The binder covers a mostly helical surface on an anti-sigma factor antagonist from Candidatus Omnitrophota. Leucines and a valine form a nonpolar patch there, with serines to one side and charged residues around the rim. A 93-residue minibinder lays its third and fourth helices across it.

Target sequence: MHVAITEHSGVTVINIKGDIDINNSPEMKKFFDQVVREKRDKVLINLELVDYVDSSGLATLVEIYKKLRVYGGKLKLAKLSLKVKGLFEITKLNKLFDIVETESELYNFS

Starting binder: MSIGKQTSAEFIKEILNREGDYTEEEIREYVSVNGEAFAKAIAERLASLIAEYKKAGIDEDSPEGKKKFDKLLQVTELMLKIMAEEEKKEANQ

Backbone model:
């Protein structure tokens, strides 16, 4: 698993590559906690290069959503693969998150 | 309060009526008594309930909305953590 944080038009973009599981979700959490410590108000998690997420990865995503809400930060998840999208639908977590696909949706947090 | 066997619907009502946060230890006890399928059912129902509240126009940024939404998110997160531990345990068997 590889994580890179970039900036685009005032949006903090967390780019994740590889599978997310119980063995590496603590590493992902460290990057999420950095973003929260910096009190970033617009956060986009790019999941385009993620082919699998287990319940630990889902819990970590719920955790950053919860932490952002403390100071009014907003979260989007972007470009879920068909496999990951199916997982979110089965768990009903697709209803919890703002999931975006198109370029016009990625950076419009208003 | 003693933790007994209950349905997911009964636990959802308890979450909504409880003052204060749950501890991780309490949530683990609920799953231990009620089984792993219970944790999955609760997480799914909580996610749906949060979505229903948002569609109903409940102000998640109001003091009451924040307390309600944040408690539901806390329990959802803990249930998912427990599920991940059980998935890893079963994979090692």
């Amino acid at each position: 698993m590889h994580v890179a944080i970039t900036e685009h038009s005032g949006v903090t973009v967390i780019n994740i590559k590889g599978d997310i599981d119980i063995n590496n979700s603590p590493e992902m959490k460290k990057f999420f906690d950095q973003v929260v410590r910096e009190k970033r108000d617009k956060v986009l998690i790019n999941l385009e290069l993620v082919d699998y997420v287990d319940s630990s990865g889902l819990a970590t995503l719920v955790e950053i959503y919860k932490k952002l809400r403390v100071y009014g930060g907003k979260l989007k998840l972007a470009k879920l693969s068909l496999k990951v999208k199916g997982l979110f639908e089965i768990t009903k977590l697709n209803k919890l998150f703002d999931i975006v696909e198109t370029e016009s949706e990625l950076y419009n947090f208003s | 309060m003693s933790i007994g066997k209950q349905t997911s619907a009964e636990f959802i009502k308890e979450i909504l009526n409880r003052e204060g946060d749950y501890t991780e230890e309490e949530i683990r006890e609920y799953v231990s008594v009620n089984g792993e399928a219970f944790a999955k059912a609760i997480a799914e129902r909580l996610a749906s309930l949060i979505a229903e509240y948002k569609k109903a126009g409940i102000d998640e940024d109001s003091p009451e909305g924040k307390k309600k939404f944040d408690k539901l998110l806390q329990v959802t997160e803990l249930m998912l953590k427990i599920m991940a531990e059980e998935e890893k345990k079963e994979a090692n068997q």

Every structure and every change in binding here comes from a computer model, with nothing measured at the bench. Each round makes one or more swaps in the reference, the best design so far.

## Round 1: L73M

Binder Leu73, on the fourth helix, rests against target Tyr65, Lys66, Arg69 and Leu96. What does methionine do here?

The swap is predicted to diminish binding and is dropped. Met73 keeps the other contacts but loses target Leu96, so an unbranched chain may fill this space less well.

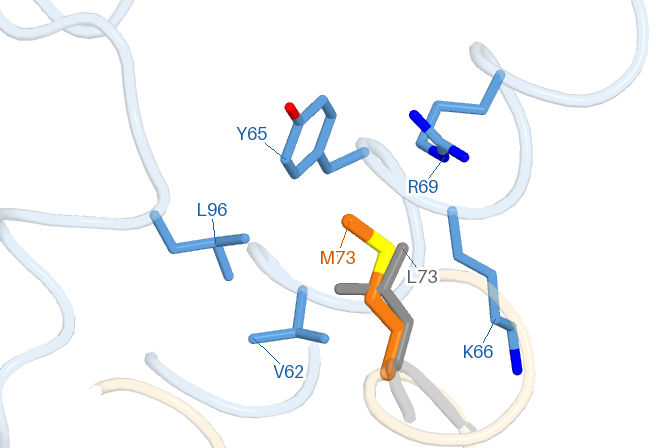
L73M, with the old side chain in gray, the new in orange, and target Val62, Tyr65, Lys66, Arg69 and Leu96 in blue. Throughout, dashed lines are the polar contacts of just the one model drawn; the text goes by what most predictions agree on, which may be fewer bonds.

## Round 2: L73P

What if proline replaces the same leucine, beside target Tyr65 and Leu96?

By the model, this design is far less likely to bind, and it has no reliable placement on the target. Proline lacks a backbone amide hydrogen and probably disrupts the helix.

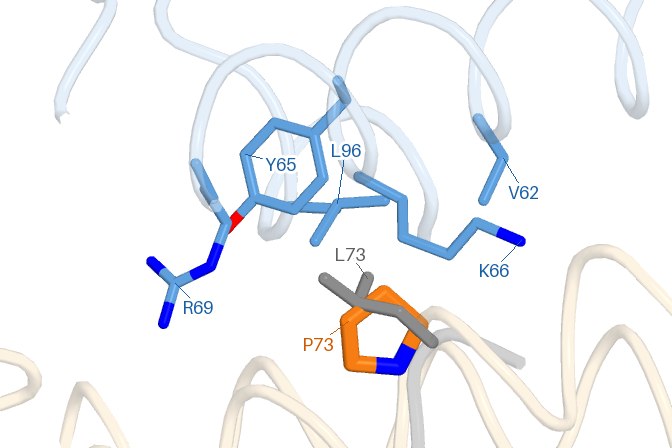
L73P beside target Tyr65, Lys66, Arg69 and Leu96.

## Round 3: L80I

Two turns along, binder Leu80 touches target Leu58, Ala59 and Leu93. Does changing to its isomer matter?

Binding is predicted to diminish sharply, and no dependable complex emerges. Isoleucine branches next to the backbone, which may suit both the helix and this patch poorly.

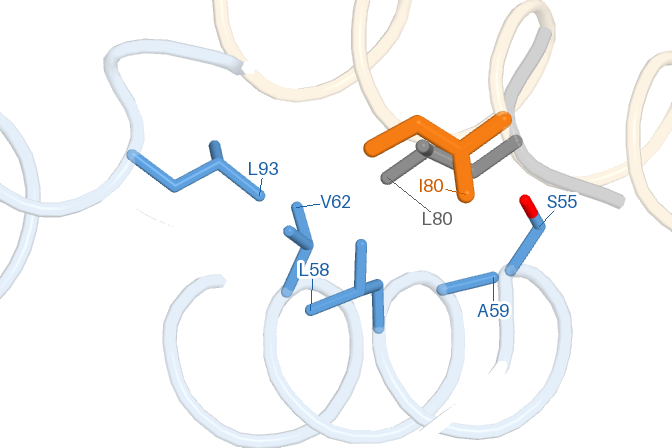
L80I near target Leu58, Ala59 and Leu93.

## Round 4: L73E

Binder Leu73 touches positively charged Lys66 and Arg69 on the target, as well as Tyr65 and Leu96. How does glutamate fare?

The variant is much less likely to bind, by the model, which cannot place it with confidence. Burying a charge probably costs more than any salt bridge repays.

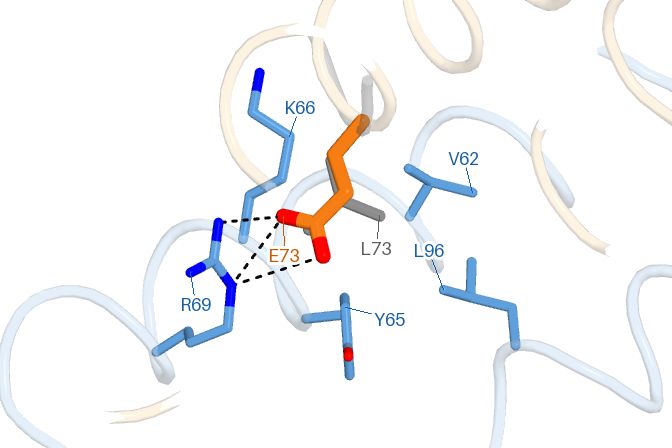
L73E among target Tyr65, Lys66, Arg69 and Leu96.

## Round 5: F69R and A84N

On the fourth helix, binder Phe69 leans on target Arg69, and binder Ala84 meets target Ser55 and Ser56. What happens when both turn polar?

Together the swaps are predicted to diminish binding greatly, leaving the arrangement uncertain. The arginines may repel, or asparagine may crowd the serines; this round cannot separate the two.

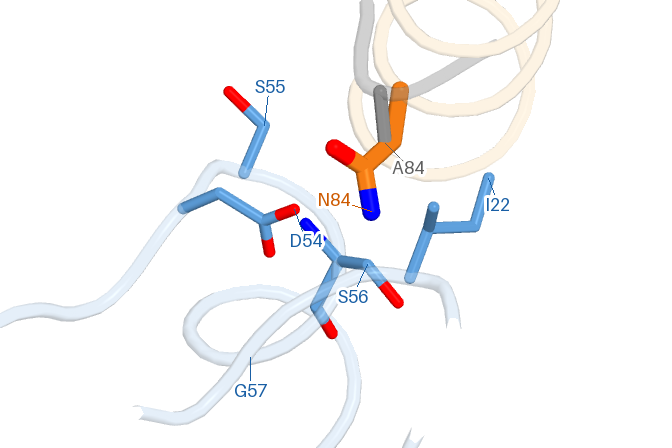
A84N, laid onto the reference's pose, near target Ile22, Ser55 and Ser56.

## Round 6: L73F

Can an aromatic ring take over binder Leu73's contacts with target Tyr65, Lys66, Arg69 and Leu96?

The model finds this design less likely to bind. Phe73 touches the same residues, so the contacts do not explain the loss, though a rigid ring may fit less comfortably.

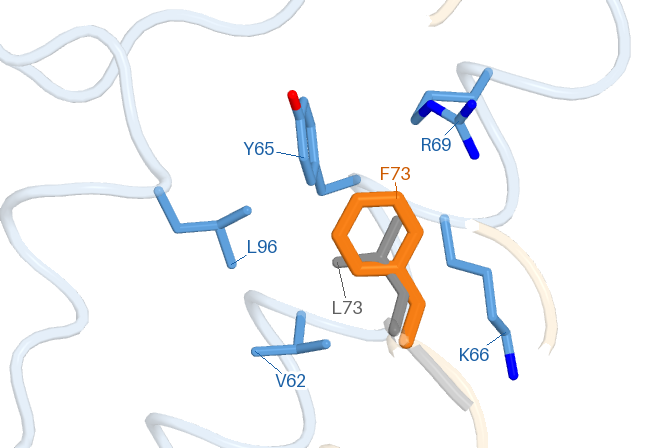
L73F with target Tyr65, Lys66, Arg69 and Leu96.

## Round 7: F69L

Binder Phe69 lies against target Arg69. What changes with leucine in its place?

Predicted binding stays about level, and the starting design remains the reference. Leu69 still meets target Arg69, whose salt bridge shifts from binder Glu60 to Asp59. The ring seems dispensable for this contact.

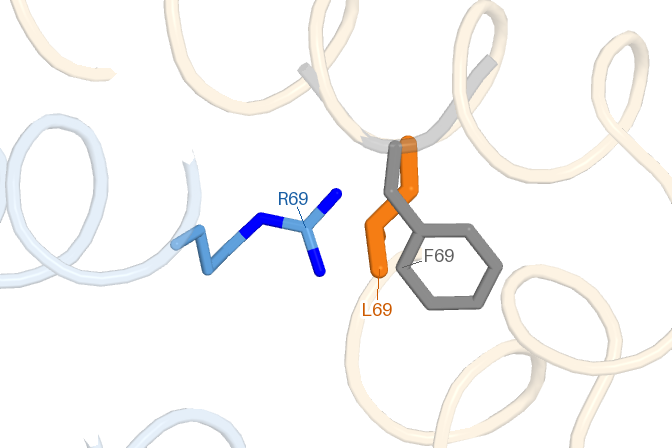
F69L next to target Arg69.

## Round 8: A84H

What does histidine do where binder Ala84 meets target Ser55 and Ser56?

It makes the design far less likely to bind, by the model, and no trustworthy pose results. The helix probably passes too close to the target to admit a ring.

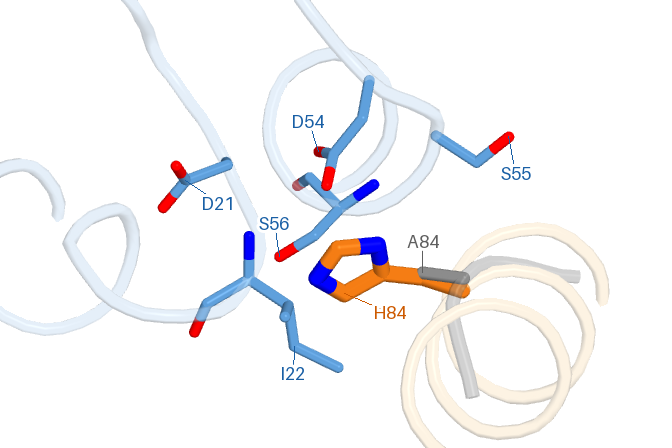
A84H, laid onto the reference's pose, near target Ile22, Asp54, Ser55 and Ser56.

## Round 9: A84V

And valine, replacing the same alanine against target Ser55 and Ser56?

This swap is predicted to diminish binding, though less severely. Val84 keeps the serines and reaches target Ile22, but crowding or valine's weaker taste for helices may outweigh the added contact.

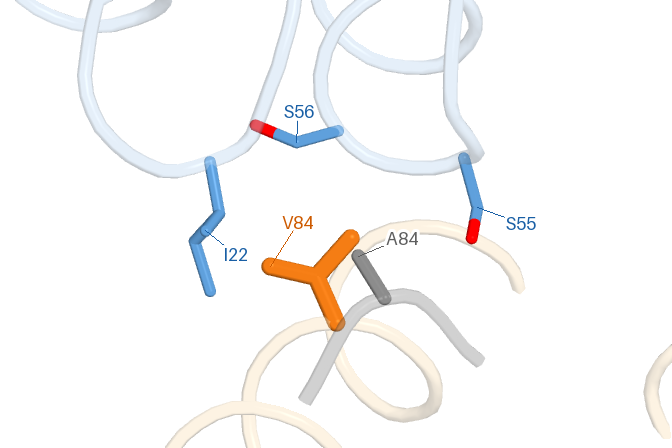
A84V facing target Ile22, Ser55 and Ser56.

## Round 10: N17A and L80Y

Binder Asn17, on the first helix, has no lasting contact with the target, while Leu80 sits on target Leu58, Ala59 and Leu93. What follows from changing both?

The pair is predicted to boost binding greatly, giving a new reference. Tyr80 keeps leucine's partners and adds target Ser55, while Ala17 stays off the interface. Binder Phe69 now reaches target Tyr65, binder Thr76 meets target Val62, and binder Asp59 replaces Glu60 in pairing with target Arg69. Tyrosine may cover the patch more fully, but neither swap is tested alone.

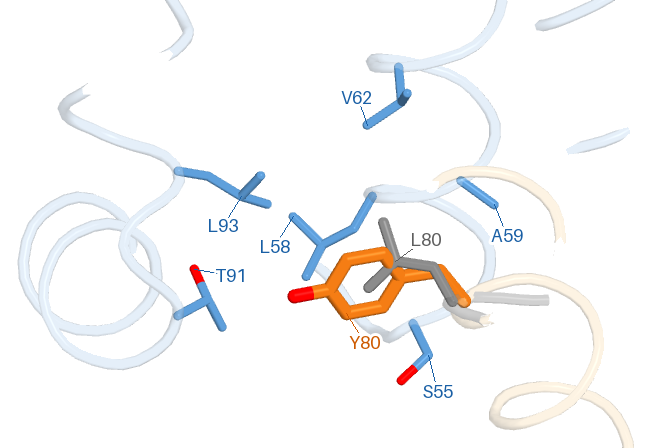
L80Y against target Ser55, Leu58, Ala59 and Leu93.

## Round 11: A51K and Y80R

Binder Ala51, on the third helix, touches target Lys95, and Tyr80 covers target Ser55, Leu58, Ala59 and Leu93. How are positive charges received at these sites?

By the model, the design becomes much less likely to bind, with no clear docking position. Lysine may repel target Lys95, arginine may bury its charge among leucines, or both.

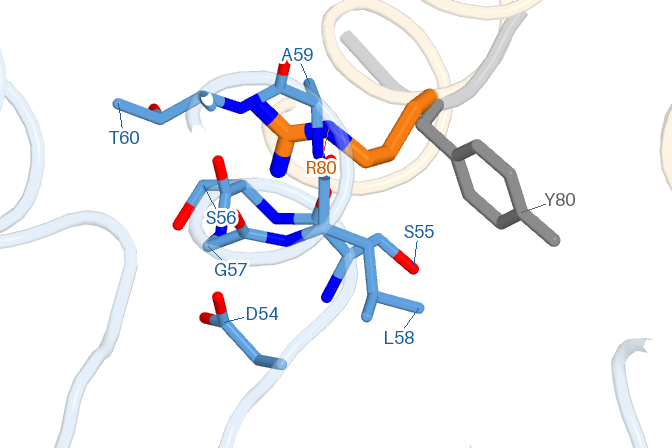
Y80R, laid onto the reference's pose, near target Ser55, Leu58 and Ala59.

## Round 12: E85F

Binder Glu85 only grazes target Ile22. What does phenylalanine make of that nonpolar neighbor?

The swap is predicted to diminish binding. Phe85 finds no stable partner, binder Lys54 and Leu73 lose their contacts with target Leu96, and binder Asp59 loses its salt bridge. The ring probably stays exposed, though why the distant contacts change is unclear.

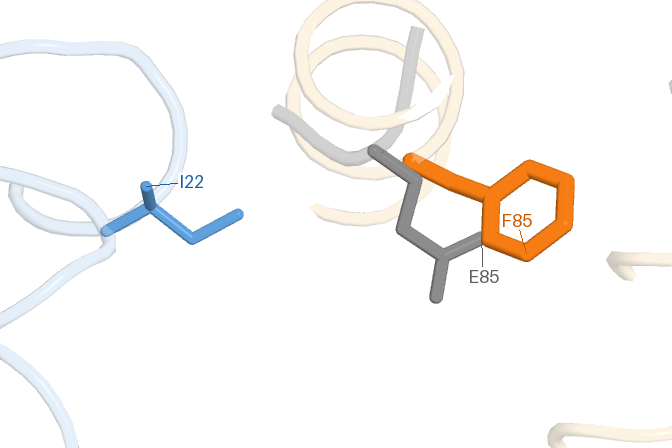
E85F near target Ile22.

## Round 13: Y80L and A84G

Binder Tyr80 spans target Ser55, Leu58, Ala59 and Leu93, with Ala84 on the target serines. What if both shrink?

The model rates this design about as likely to bind, so the reference stands. Leu80 gives up target Ser55, Gly84 only brushes the surface, and binder Lys88 gains a hydrogen bond to target Asn23. Glycine may offset the loss of tyrosine, or Ala17 may matter more than its location suggests.

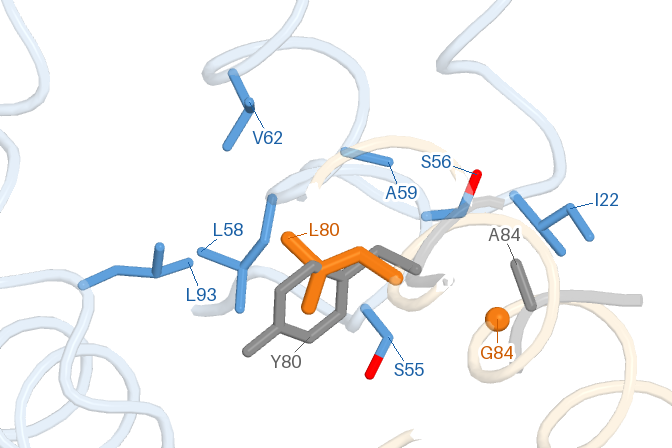
Y80L and A84G with target Ile22, Ser55, Ser56, Leu58, Ala59 and Leu93.

## Round 14: Y80I

Now binder Tyr80 alone changes, over the same target patch around Leu58. How does isoleucine do in this background?

Binding is predicted to diminish steeply. Ile80 still touches target Leu58, Ala59 and Leu93, but not Ser55, and binder Thr76 leaves target Val62. Leucine has those same partners, so shape is the likely problem, as in round 3.

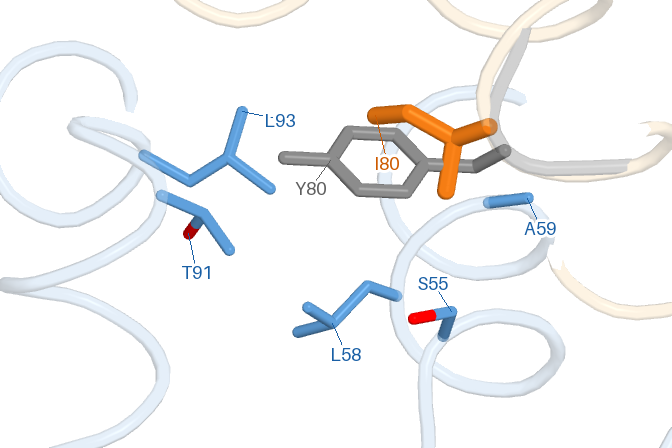
Y80I beside target Ser55, Leu58, Ala59 and Leu93.

## Round 15: T76L

Binder Thr76, between Leu73 and Tyr80 on the same helical face, touches target Val62. What does leucine bring?

The design is more likely to bind, by the model, and becomes the reference. Leu76 keeps target Val62, which binder Tyr80 now touches instead of Ser55. Salt bridges appear from binder Glu44 to target Lys92 and from binder Lys54 to target Asp98. A nonpolar, helix-friendly side chain plausibly suits this valine better than threonine does.

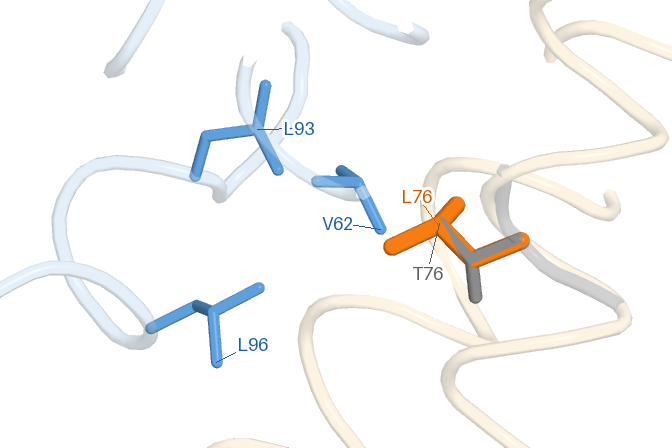
T76L with target Val62, Leu93 and Leu96.

## Round 16: F69H and L76E

Binder Phe69 rests on target Tyr65 and Arg69, and Leu76 on target Val62. What comes of making both polar?

These swaps are predicted to diminish binding heavily, and the model settles on no convincing complex. A charge against valine is a likely cause, although histidine may contribute.

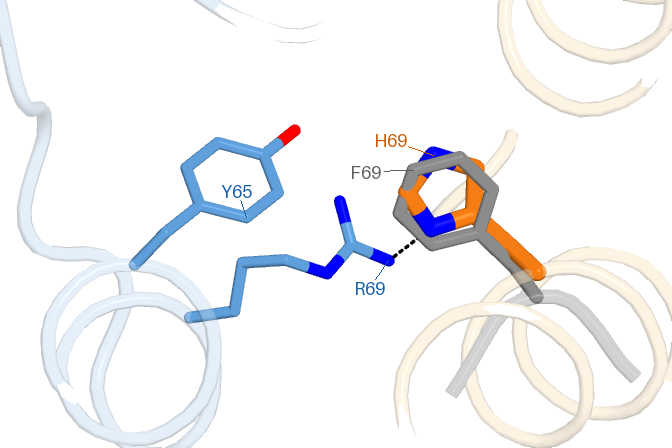
F69H beside target Tyr65 and Arg69.

## Round 17: E87M

Binder Glu87 hydrogen-bonds to target Ser55 but sits near the like charge of target Asp54. What does a neutral methionine do?

Predicted binding is essentially unchanged, so Glu87 stays. Met87 makes no persistent contact; relief from repulsion may cancel the lost hydrogen bond.

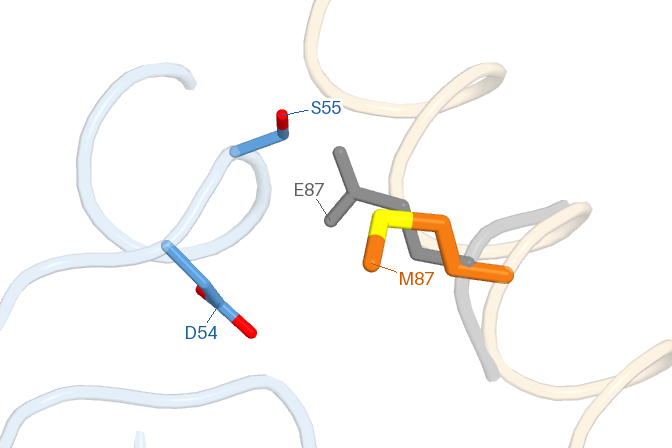
E87M near target Asp54 and Ser55.

## Round 18: I42T

Binder Ile42, on the third helix, has no regular partner on the target. Does threonine make a difference?

The swap is predicted to boost binding and joins the reference. Thr42 also stays off the interface, and binder Glu44 loses its contact with target Lys92. The contacts leave this gain unexplained.

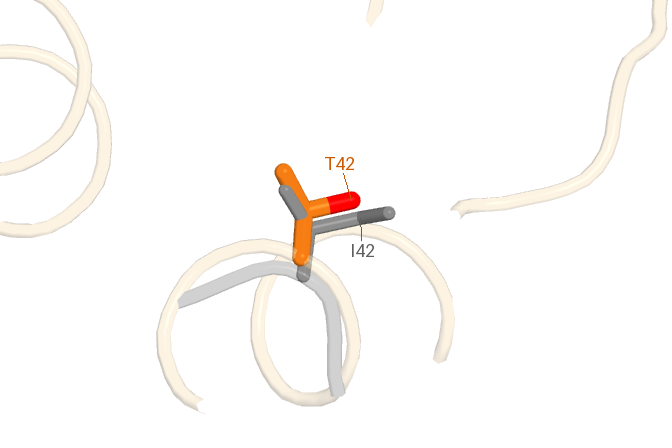
I42T, with no target residue close enough to draw.

## Round 19: Q74N and M83A

On the fourth helix, binder Gln74 skims target Lys66, and Met83 skims target Ser55. What happens when both are shortened?

By the model, binding is about as likely as before, and neither swap is kept. Asn74 hydrogen-bonds to target Lys66, Ala83 remains marginal, and binder Leu73 regains target Leu96. Added contacts evidently need not improve the prediction.

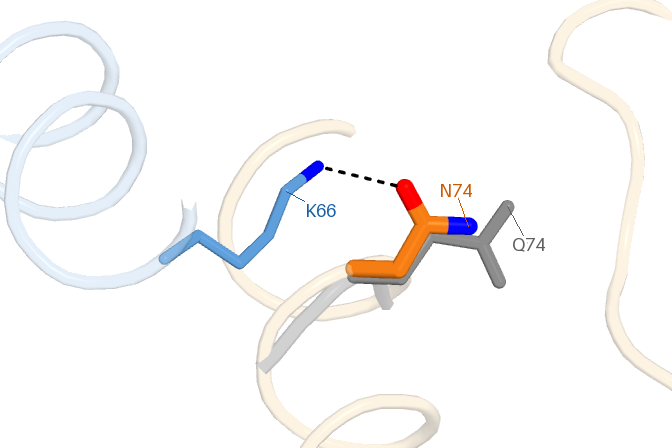
Q74N next to target Lys66.

## What the predictions favor

The best design is the reference from round 18, carrying N17A, I42T, T76L and L80Y. By the model, it is far more likely to bind than the starting design.

Final binder: MSIGKQTSAEFIKEILAREGDYTEEEIREYVSVNGEAFAKATAERLASLIAEYKKAGIDEDSPEGKKKFDKLLQVLELMYKIMAEEEKKEANQ

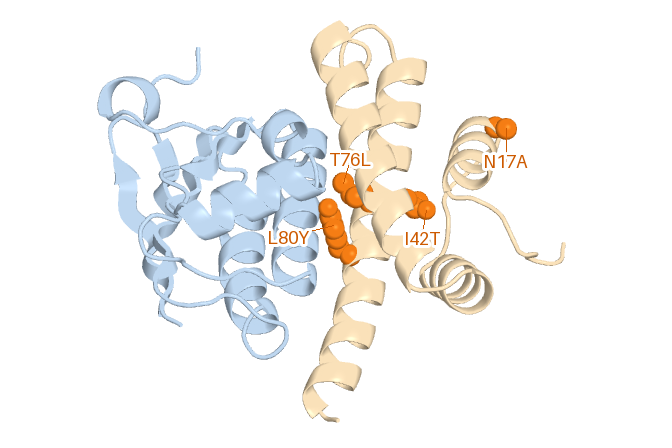
The final complex, with the target in pale blue, the binder in pale orange, and side chains that differ from the start as orange spheres.

The predictions favor a nonpolar stripe along the binder's fourth helix: Leu73 against target Tyr65 and Lys66, Leu76 on target Val62, and Tyr80 over target Leu58, Ala59, Val62 and Leu93. Leucine beats every alternative tried at 73, and does about as well as tyrosine at 80 when paired with Gly84. Position 84 is best kept small against the target serines, while 69 accepts phenylalanine or leucine.

Around this stripe, binder Ile50 and Lys54 hold target Leu96, binder Asp59 and Asp70 pair with target Arg69, and binder Glu77 pairs with target Lys66, though no round swaps these residues. The predictions argue against proline or glutamate at 73, isoleucine at 80, bulk at 84 and phenylalanine at 85. Charge at 76 or 80 also looks unfavorable, on the evidence of paired swaps only. Positions off the interface deserve attention too, since Thr42 improves predicted binding without any lasting contact of its own.